A minibinder against a bacterial ester cyclase

The binder covers a mixed surface on a bacterial ester cyclase: a stretch of β-sheet, a neighbouring helix and the surrounding loops, where aromatic and aliphatic side chains lie among charged ones.

Target sequence: MVDDVEHDVVGYPTGPLRGKTAARGFYDALFADLSGEKVTTLRRYYGPDFVVDESLWEGTAPGAPFGIPGHGRNLSFRLLHVFEMAPDGQIKRENVWLDFASILQQLNAPQTN

Starting binder, 72 residues: MTKAEKAFEKLVKKYPGRNFPGLVAFAIASREAVKEGLSDEEAIELAKLAAKHFDKSGPNFKKDWKEVIFDN

Here is the predicted structure of the unmutated complex.
Amino acid sequence: MVDDVEHDVVGYPTGPLRGKTAARGFYDALFADLSGEKVTTLRRYYGPDFVVDESLWEGTAPGAPFGIPGHGRNLSFRLLHVFEMAPDGQIKRENVWLDFASILQQLNAPQTN
Amino acid sequence: MTKAEKAFEKLVKKYPGRNFPGLVAFAIASREAVKEGLSDEEAIELAKLAAKHFDKSGPNFKKDWKEVIFDN
Repeated sequence: MVDDVEHDVVGYPTGPLRGKTAARGFYDALFADLSGEKVTTLRRYYGPDFVVDESLWEGTAPGAPFGIPGHGRNLSFRLLHVFEMAPDGQIKRENVWLDFASILQQLNAPQTN
Repeated sequence: MTKAEKAFEKLVKKYPGRNFPGLVAFAIASREAVKEGLSDEEAIELAKLAAKHFDKSGPNFKKDWKEVIFDN
């Protein structure tokens, strides 16, 4: 990532993050909340200075991913990444669209989920 | 051999036996394409070759993501 990278998870309470340090902090916190991850590319589209990737994330939520208590539950959701690339081949903007309705339904489900 | 194929061979030598799932493989290919002076079409070819070779399920997603994206 470039030093002044934009990290934009749509619908995240803080809004977009600016800078490599803030973006790293986001992933440090998120990765502490998740475990056993398997990521599968479903579709990918390439442009000259961007990529769009639709993926399936599967794993468990021992912490509180995205601020939502996970209770150690199994969690599976689709996500879309858009990476916009700087001329040096580094990421200048990351845009992430999550299936938050599915995440909330899974993590807030009654005891038997 | 195309310029993208030559650049791809360099990536394989640089990362022997590695799995880079998802966009991690794209990130290393993007940097190599600029280093090797590839055209846009050649850079896309390299990214597809890298995805085909490296994009396997692996236990190190979190580590590889941080290493490739932030610590490069």

Every structure and every effect on binding described here comes from computation, not experiment. Each candidate makes one edit to the baseline, the best binder so far.

With F26Y, predicted binding comes out stronger than for the starting design. In the binder's second helix, both rings lie against the target's Tyr46, Val51 and Met85. The added hydroxyl shows no new hydrogen bond to the target, so the contacts leave the gain unexplained. Tyr26 enters the baseline.

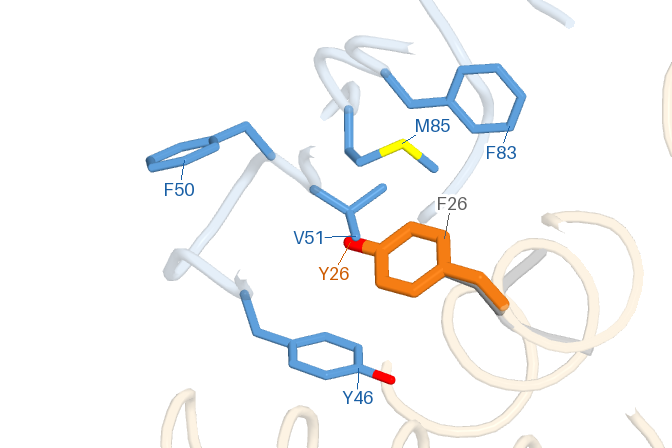
F26Y, with the old side chain gray, the new one orange, and target residues Tyr46, Phe50, Val51, Phe83 and Met85 blue. The close-ups each come from a single predicted structure, whose polar contacts are dashed; the text follows the consensus of the predictions, so the two can differ.

On this prediction, K66L would make binding little different. In the binder's fourth helix, leucine gives up lysine's salt bridge to target Asp28, keeps its contact with Phe31 and adds one with Arg24. Packing may offset the lost charge pair. The baseline keeps lysine.

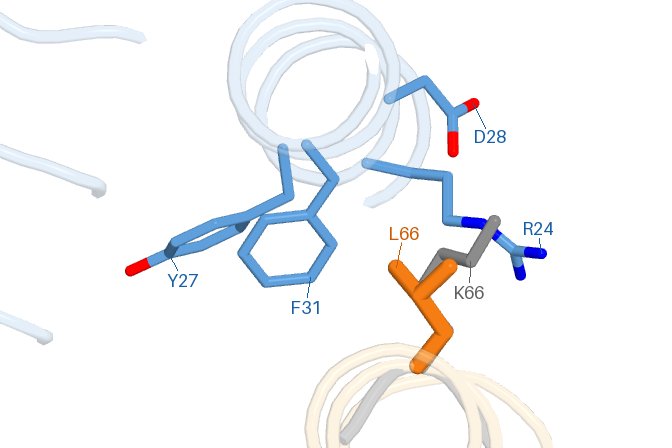
K66L beside target Arg24, Tyr27, Asp28 and Phe31.

If D55Q goes ahead, the baseline is expected to remain the better binder. The aspartate, in a binder loop, hydrogen-bonds to target Thr41 and forms a salt bridge with Arg44. Glutamine hydrogen-bonds to both but is neutral, which suggests that the charge itself matters here.

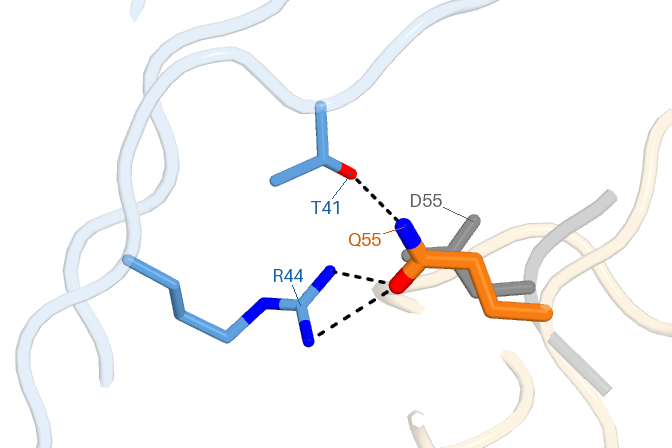
D55Q with target Thr41 and Arg44.

In terms of predicted binding, L23K is a step backward. From the binder's second helix, Leu23 rests on Val51, Asp53, His81 and Phe83 of the target's sheet. Lysine loses Val51 and makes no salt bridge with Asp53, so its charge may be poorly compensated. New hydrogen bonds from binder Tyr26 to the target backbone at Gly47 and Phe50 do not rescue the candidate.

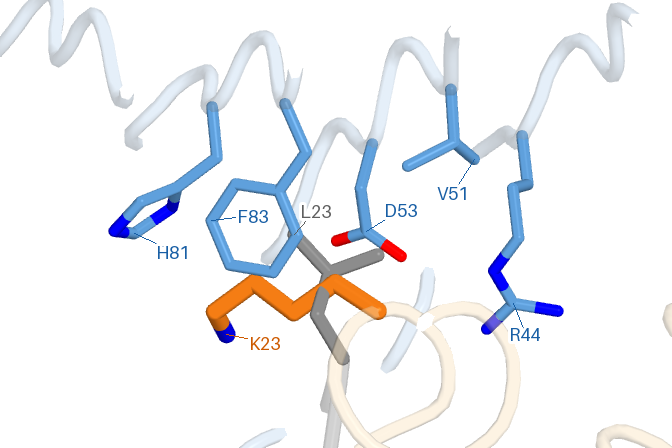
L23K among target Arg44, Val51, Asp53, His81 and Phe83.

Against the baseline, P21S is predicted to leave binding essentially unchanged. This proline, in a binder loop, only grazes target Val39, and serine has no lasting contact with the target. There seems to be little to lose, and proline stays.

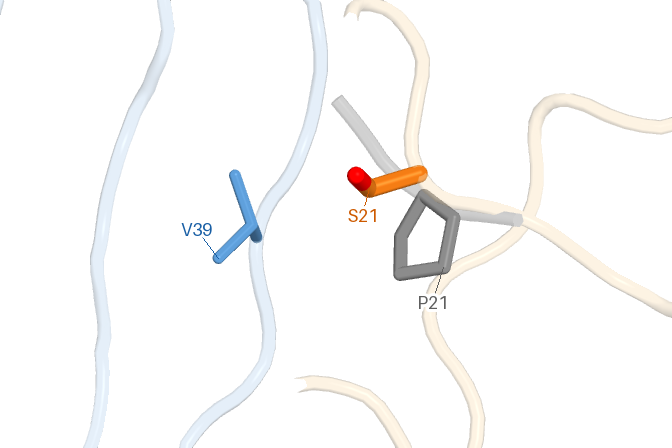
P21S near target Val39.

With Y26I, modelled binding comes out weaker. Isoleucine keeps target Tyr46 and Val51 but exchanges Met85 for Arg44, while binder Asp55 loses its hydrogen bond to target Thr41. A flat ring, whether phenylalanine or tyrosine, reaches Met85 and probably fits this patch better than a short, branched chain.

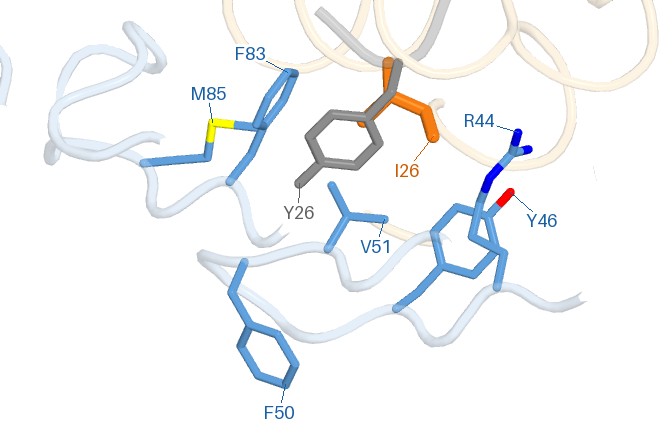
Y26I with target Arg44, Tyr46, Val51 and Met85.

On this prediction, A27L would weaken binding. Alanine, in the binder's second helix, scarcely meets target Gly89, whereas leucine reaches Phe83, Met85 and Ile91. However, binder Ser30 loses its hydrogen bond to the Gly89 backbone, and binder Asp71 its salt bridge to target Arg24. The added bulk may shift the binder at a cost that hydrophobic contact cannot repay.

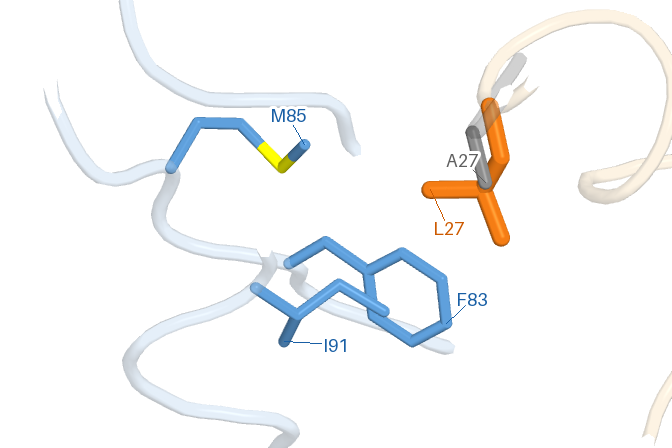
A27L facing target Phe83, Met85 and Ile91.

If S30L goes ahead, the baseline is predicted to be the better binder by far. In the binder's second helix, serine sits against target Gly89 and hydrogen-bonds to its backbone. Leucine cannot make that bond and meets target Met85 instead, while binder Tyr26 loses Met85 and binder Ala47 loses target Tyr46. Both crowding and the missing hydroxyl plausibly contribute.

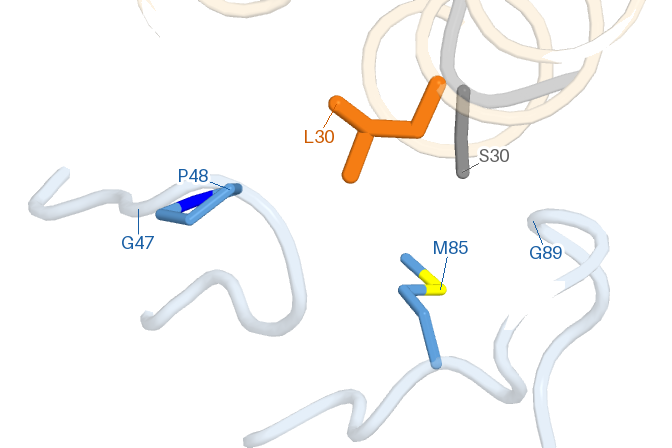
S30L with target Gly47, Pro48, Met85 and Gly89.

In terms of computed binding, K66E is neither a clear gain nor a clear loss. Glutamate loses the contact with target Phe31 and puts a like charge near Asp28, where lysine makes a salt bridge. Together with K66L, this suggests that the bridge contributes little, perhaps because water screens it. Lysine is retained.

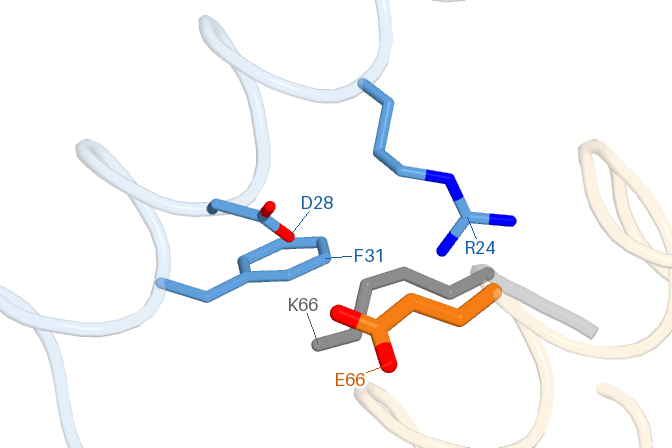
K66E beside target Arg24, Asp28 and Phe31.

Against the baseline, P21Q is predicted to give an equivalent binder. Glutamine settles on target Val39, which proline only brushes, while binder Ser30 loses its packing against target Gly89. Neither more nor less contact at this loop position seems to count for much, and the baseline stands.

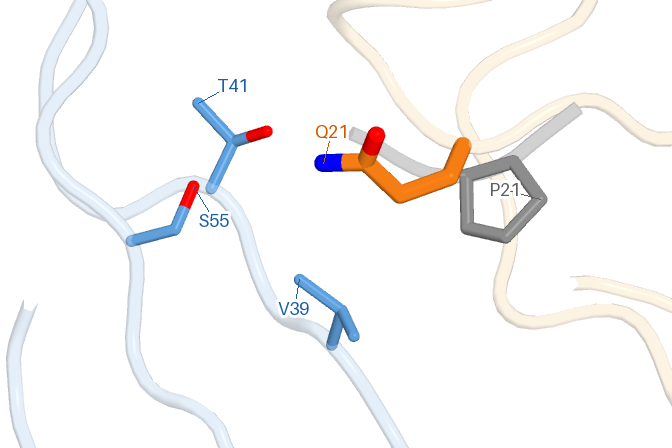
P21Q near target Val39, Thr41 and Ser55.

With L23R, predicted binding comes out about equal to the baseline. Like lysine, arginine loses target Val51, keeps Asp53, His81 and Phe83, and comes with new hydrogen bonds from binder Tyr26. It also bonds to Asp53 through its own backbone, which may be why it fares better than lysine. Positive charge is thus not excluded here, but leucine stays.

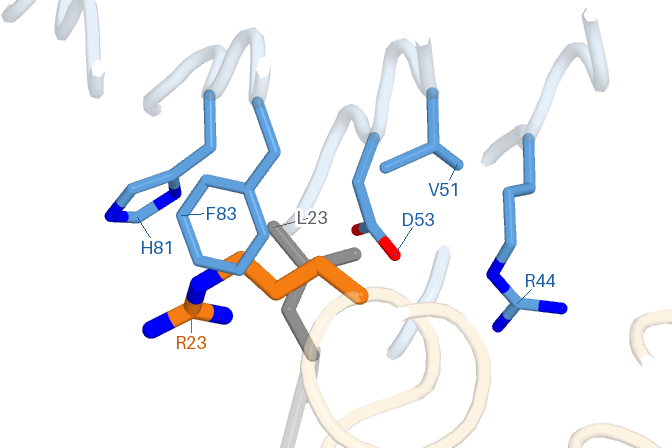
L23R among target Arg44, Val51, Asp53, His81 and Phe83.

On this prediction, I44Q would make binding weaker. Both side chains reach from the binder's third helix to target Tyr46. With the partner unchanged, the likely difference is chemical: a hydrocarbon suits the aromatic ring better than an amide that must shed water to lie there.

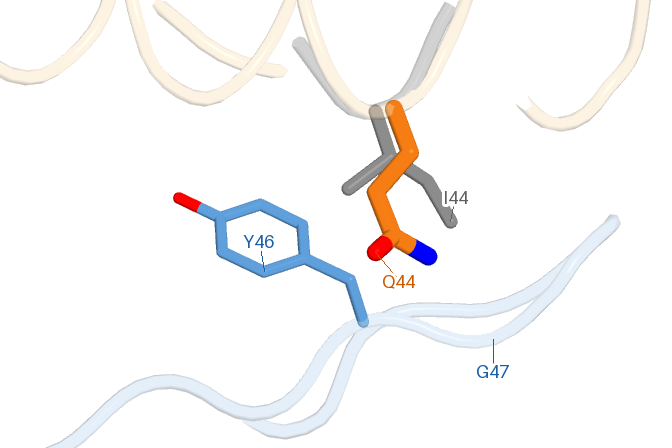
I44Q beside target Tyr46 and Gly47.

If V68Y goes ahead, the baseline is predicted to be outperformed. Neither residue, in the binder's fourth helix, touches the target steadily. Elsewhere, binder Arg31 gains a salt bridge to target Asp88, a hydrogen bond to its backbone and contact with Gly89, while binder Phe70 loses its packing against target Lys20. The benefit appears indirect, by a route the contacts do not reveal. Tyr68 joins the baseline.

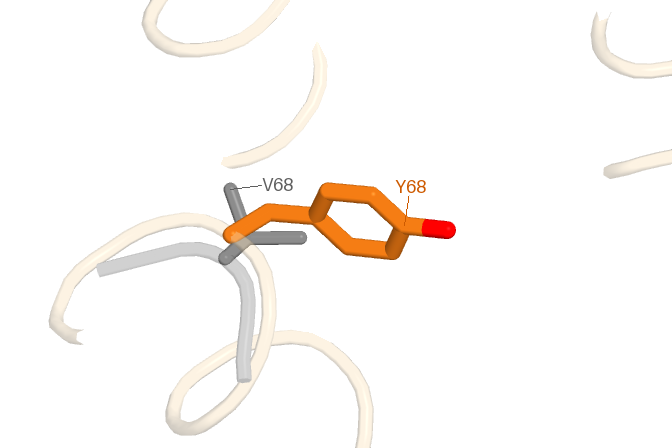
V68Y, with no target residue close enough to be drawn.

In terms of modelled binding, V34L is a step backward from the new baseline. Both residues, in the binder's second helix, touch target Asp88. With leucine, however, binder Arg31 loses both bonds to Asp88, and binder Ser30 its bond to target Gly89. The longer side chain probably holds the helix away from this loop.

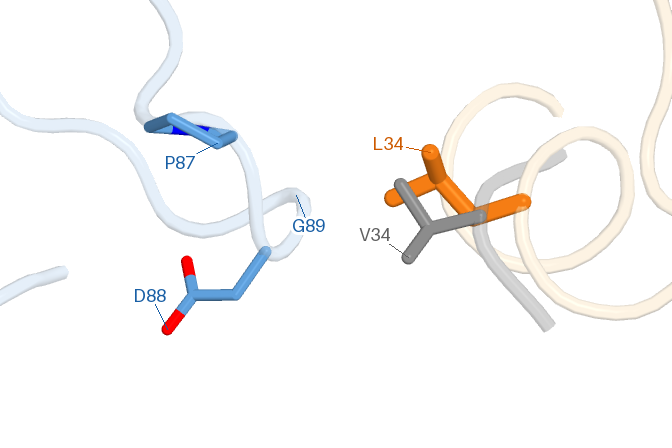
V34L against target Pro87, Asp88 and Gly89.

Against the baseline, D40A is predicted to leave binding much the same. In the binder's third helix, alanine rests on target Pro48 as aspartate does, so the carboxylate seems dispensable. The edit is not carried forward.

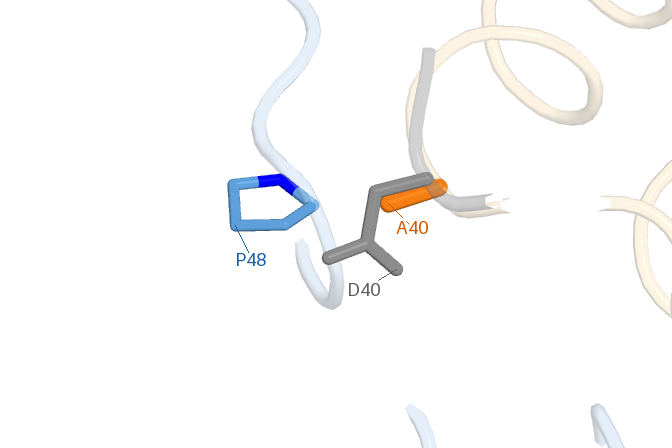
D40A beside target Pro48.

With F70I, computed binding comes out stronger. In the binder's fourth helix, isoleucine keeps target Arg24 and Tyr27 and lies against Lys20 instead of Met1 and Ala23. Its backbone hydrogen bond moves from Lys20 to the backbone of Met1, and binder Asn72 also gains a backbone bond to Met1. The smaller side chain may let the two chain ends pair more closely. Ile70 enters the baseline.

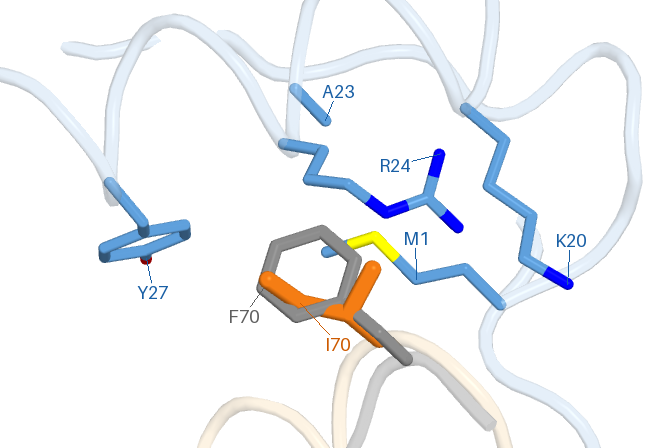
F70I among target Met1, Lys20, Ala23, Arg24 and Tyr27.

On this prediction, S57T would make no real difference to binding. Serine, in a binder loop, only skims target Lys38 and Val39; threonine leans on Lys38 and hydrogen-bonds to the Val39 backbone. Why these additions bring no gain is unclear, and serine remains.

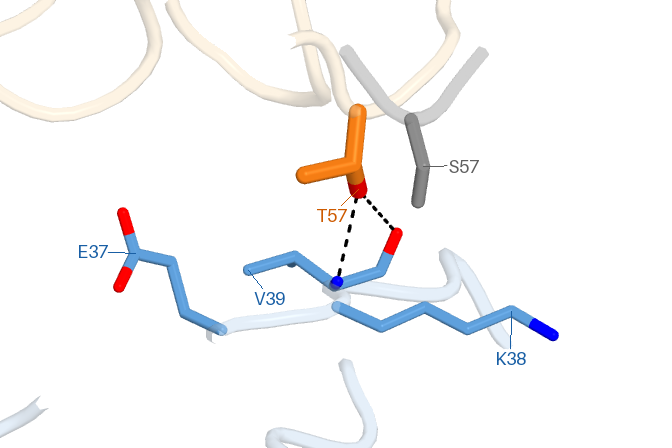
S57T near target Glu37, Lys38 and Val39.

If K66L goes ahead on the present baseline, the two are expected to be about matched as binders. Leucine again trades the salt bridge to target Asp28 for contact with Arg24 and keeps Phe31. Among other shifts, binder Asp71 gains a backbone hydrogen bond to target Lys20, while binder Arg31 loses its bonds to target Asp88. These changes may cancel, and lysine stays.

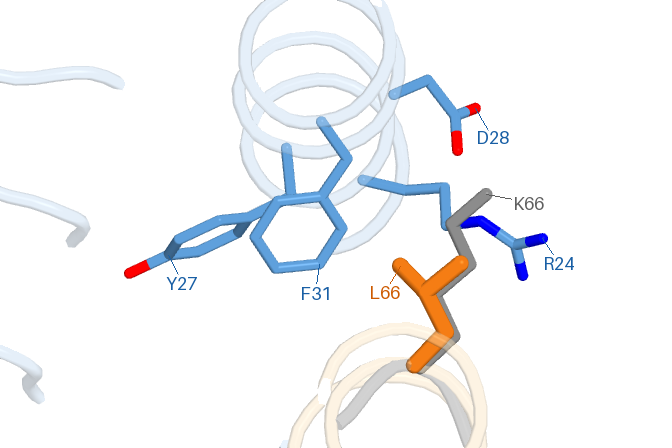
K66L with target Arg24, Tyr27, Asp28 and Phe31.

The best design carries F26Y, V68Y and F70I. It is predicted to bind far better than the starting design, and its interface is modelled with confidence.

Final binder: MTKAEKAFEKLVKKYPGRNFPGLVAYAIASREAVKEGLSDEEAIELAKLAAKHFDKSGPNFKKDWKEYIIDN

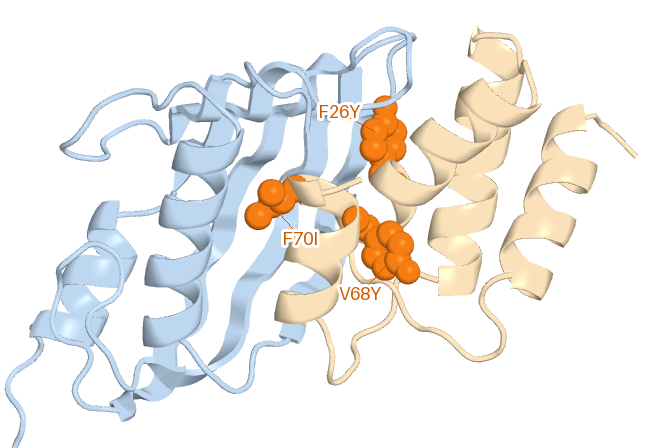
The final complex, with the target pale blue, the binder pale orange and the side chains changed by F26Y, V68Y and F70I as orange spheres.

Over the target's sheet, the predictions favor a largely hydrophobic cover: tyrosine at binder position 26 across target Tyr46, Val51 and Met85, isoleucine rather than glutamine at 44, and leucine at 23, where arginine is tolerated but lysine is not. Nearby, they favor a negative charge at binder position 55, opposite target Arg44. Around the target's Asp88 and Gly89, they favor the binder's compact Ala27, Ser30 and Val34, with Arg31 supplying a salt bridge. Leucine at 27, 30 or 34 is best avoided, since each costs the hydrogen bond to Gly89.

Along the target's helix, the binder's Phe61, Lys62 and Trp65 gather around target Phe31, although no candidate tests them. The predictions favor isoleucine at binder position 70, with the neighbouring backbone bonded to target Met1, and tyrosine at 68, away from direct contact. Binder positions 21, 40, 57 and 66 accept the alternatives tried, so an added contact or a lost salt bridge does not by itself imply a change in predicted binding.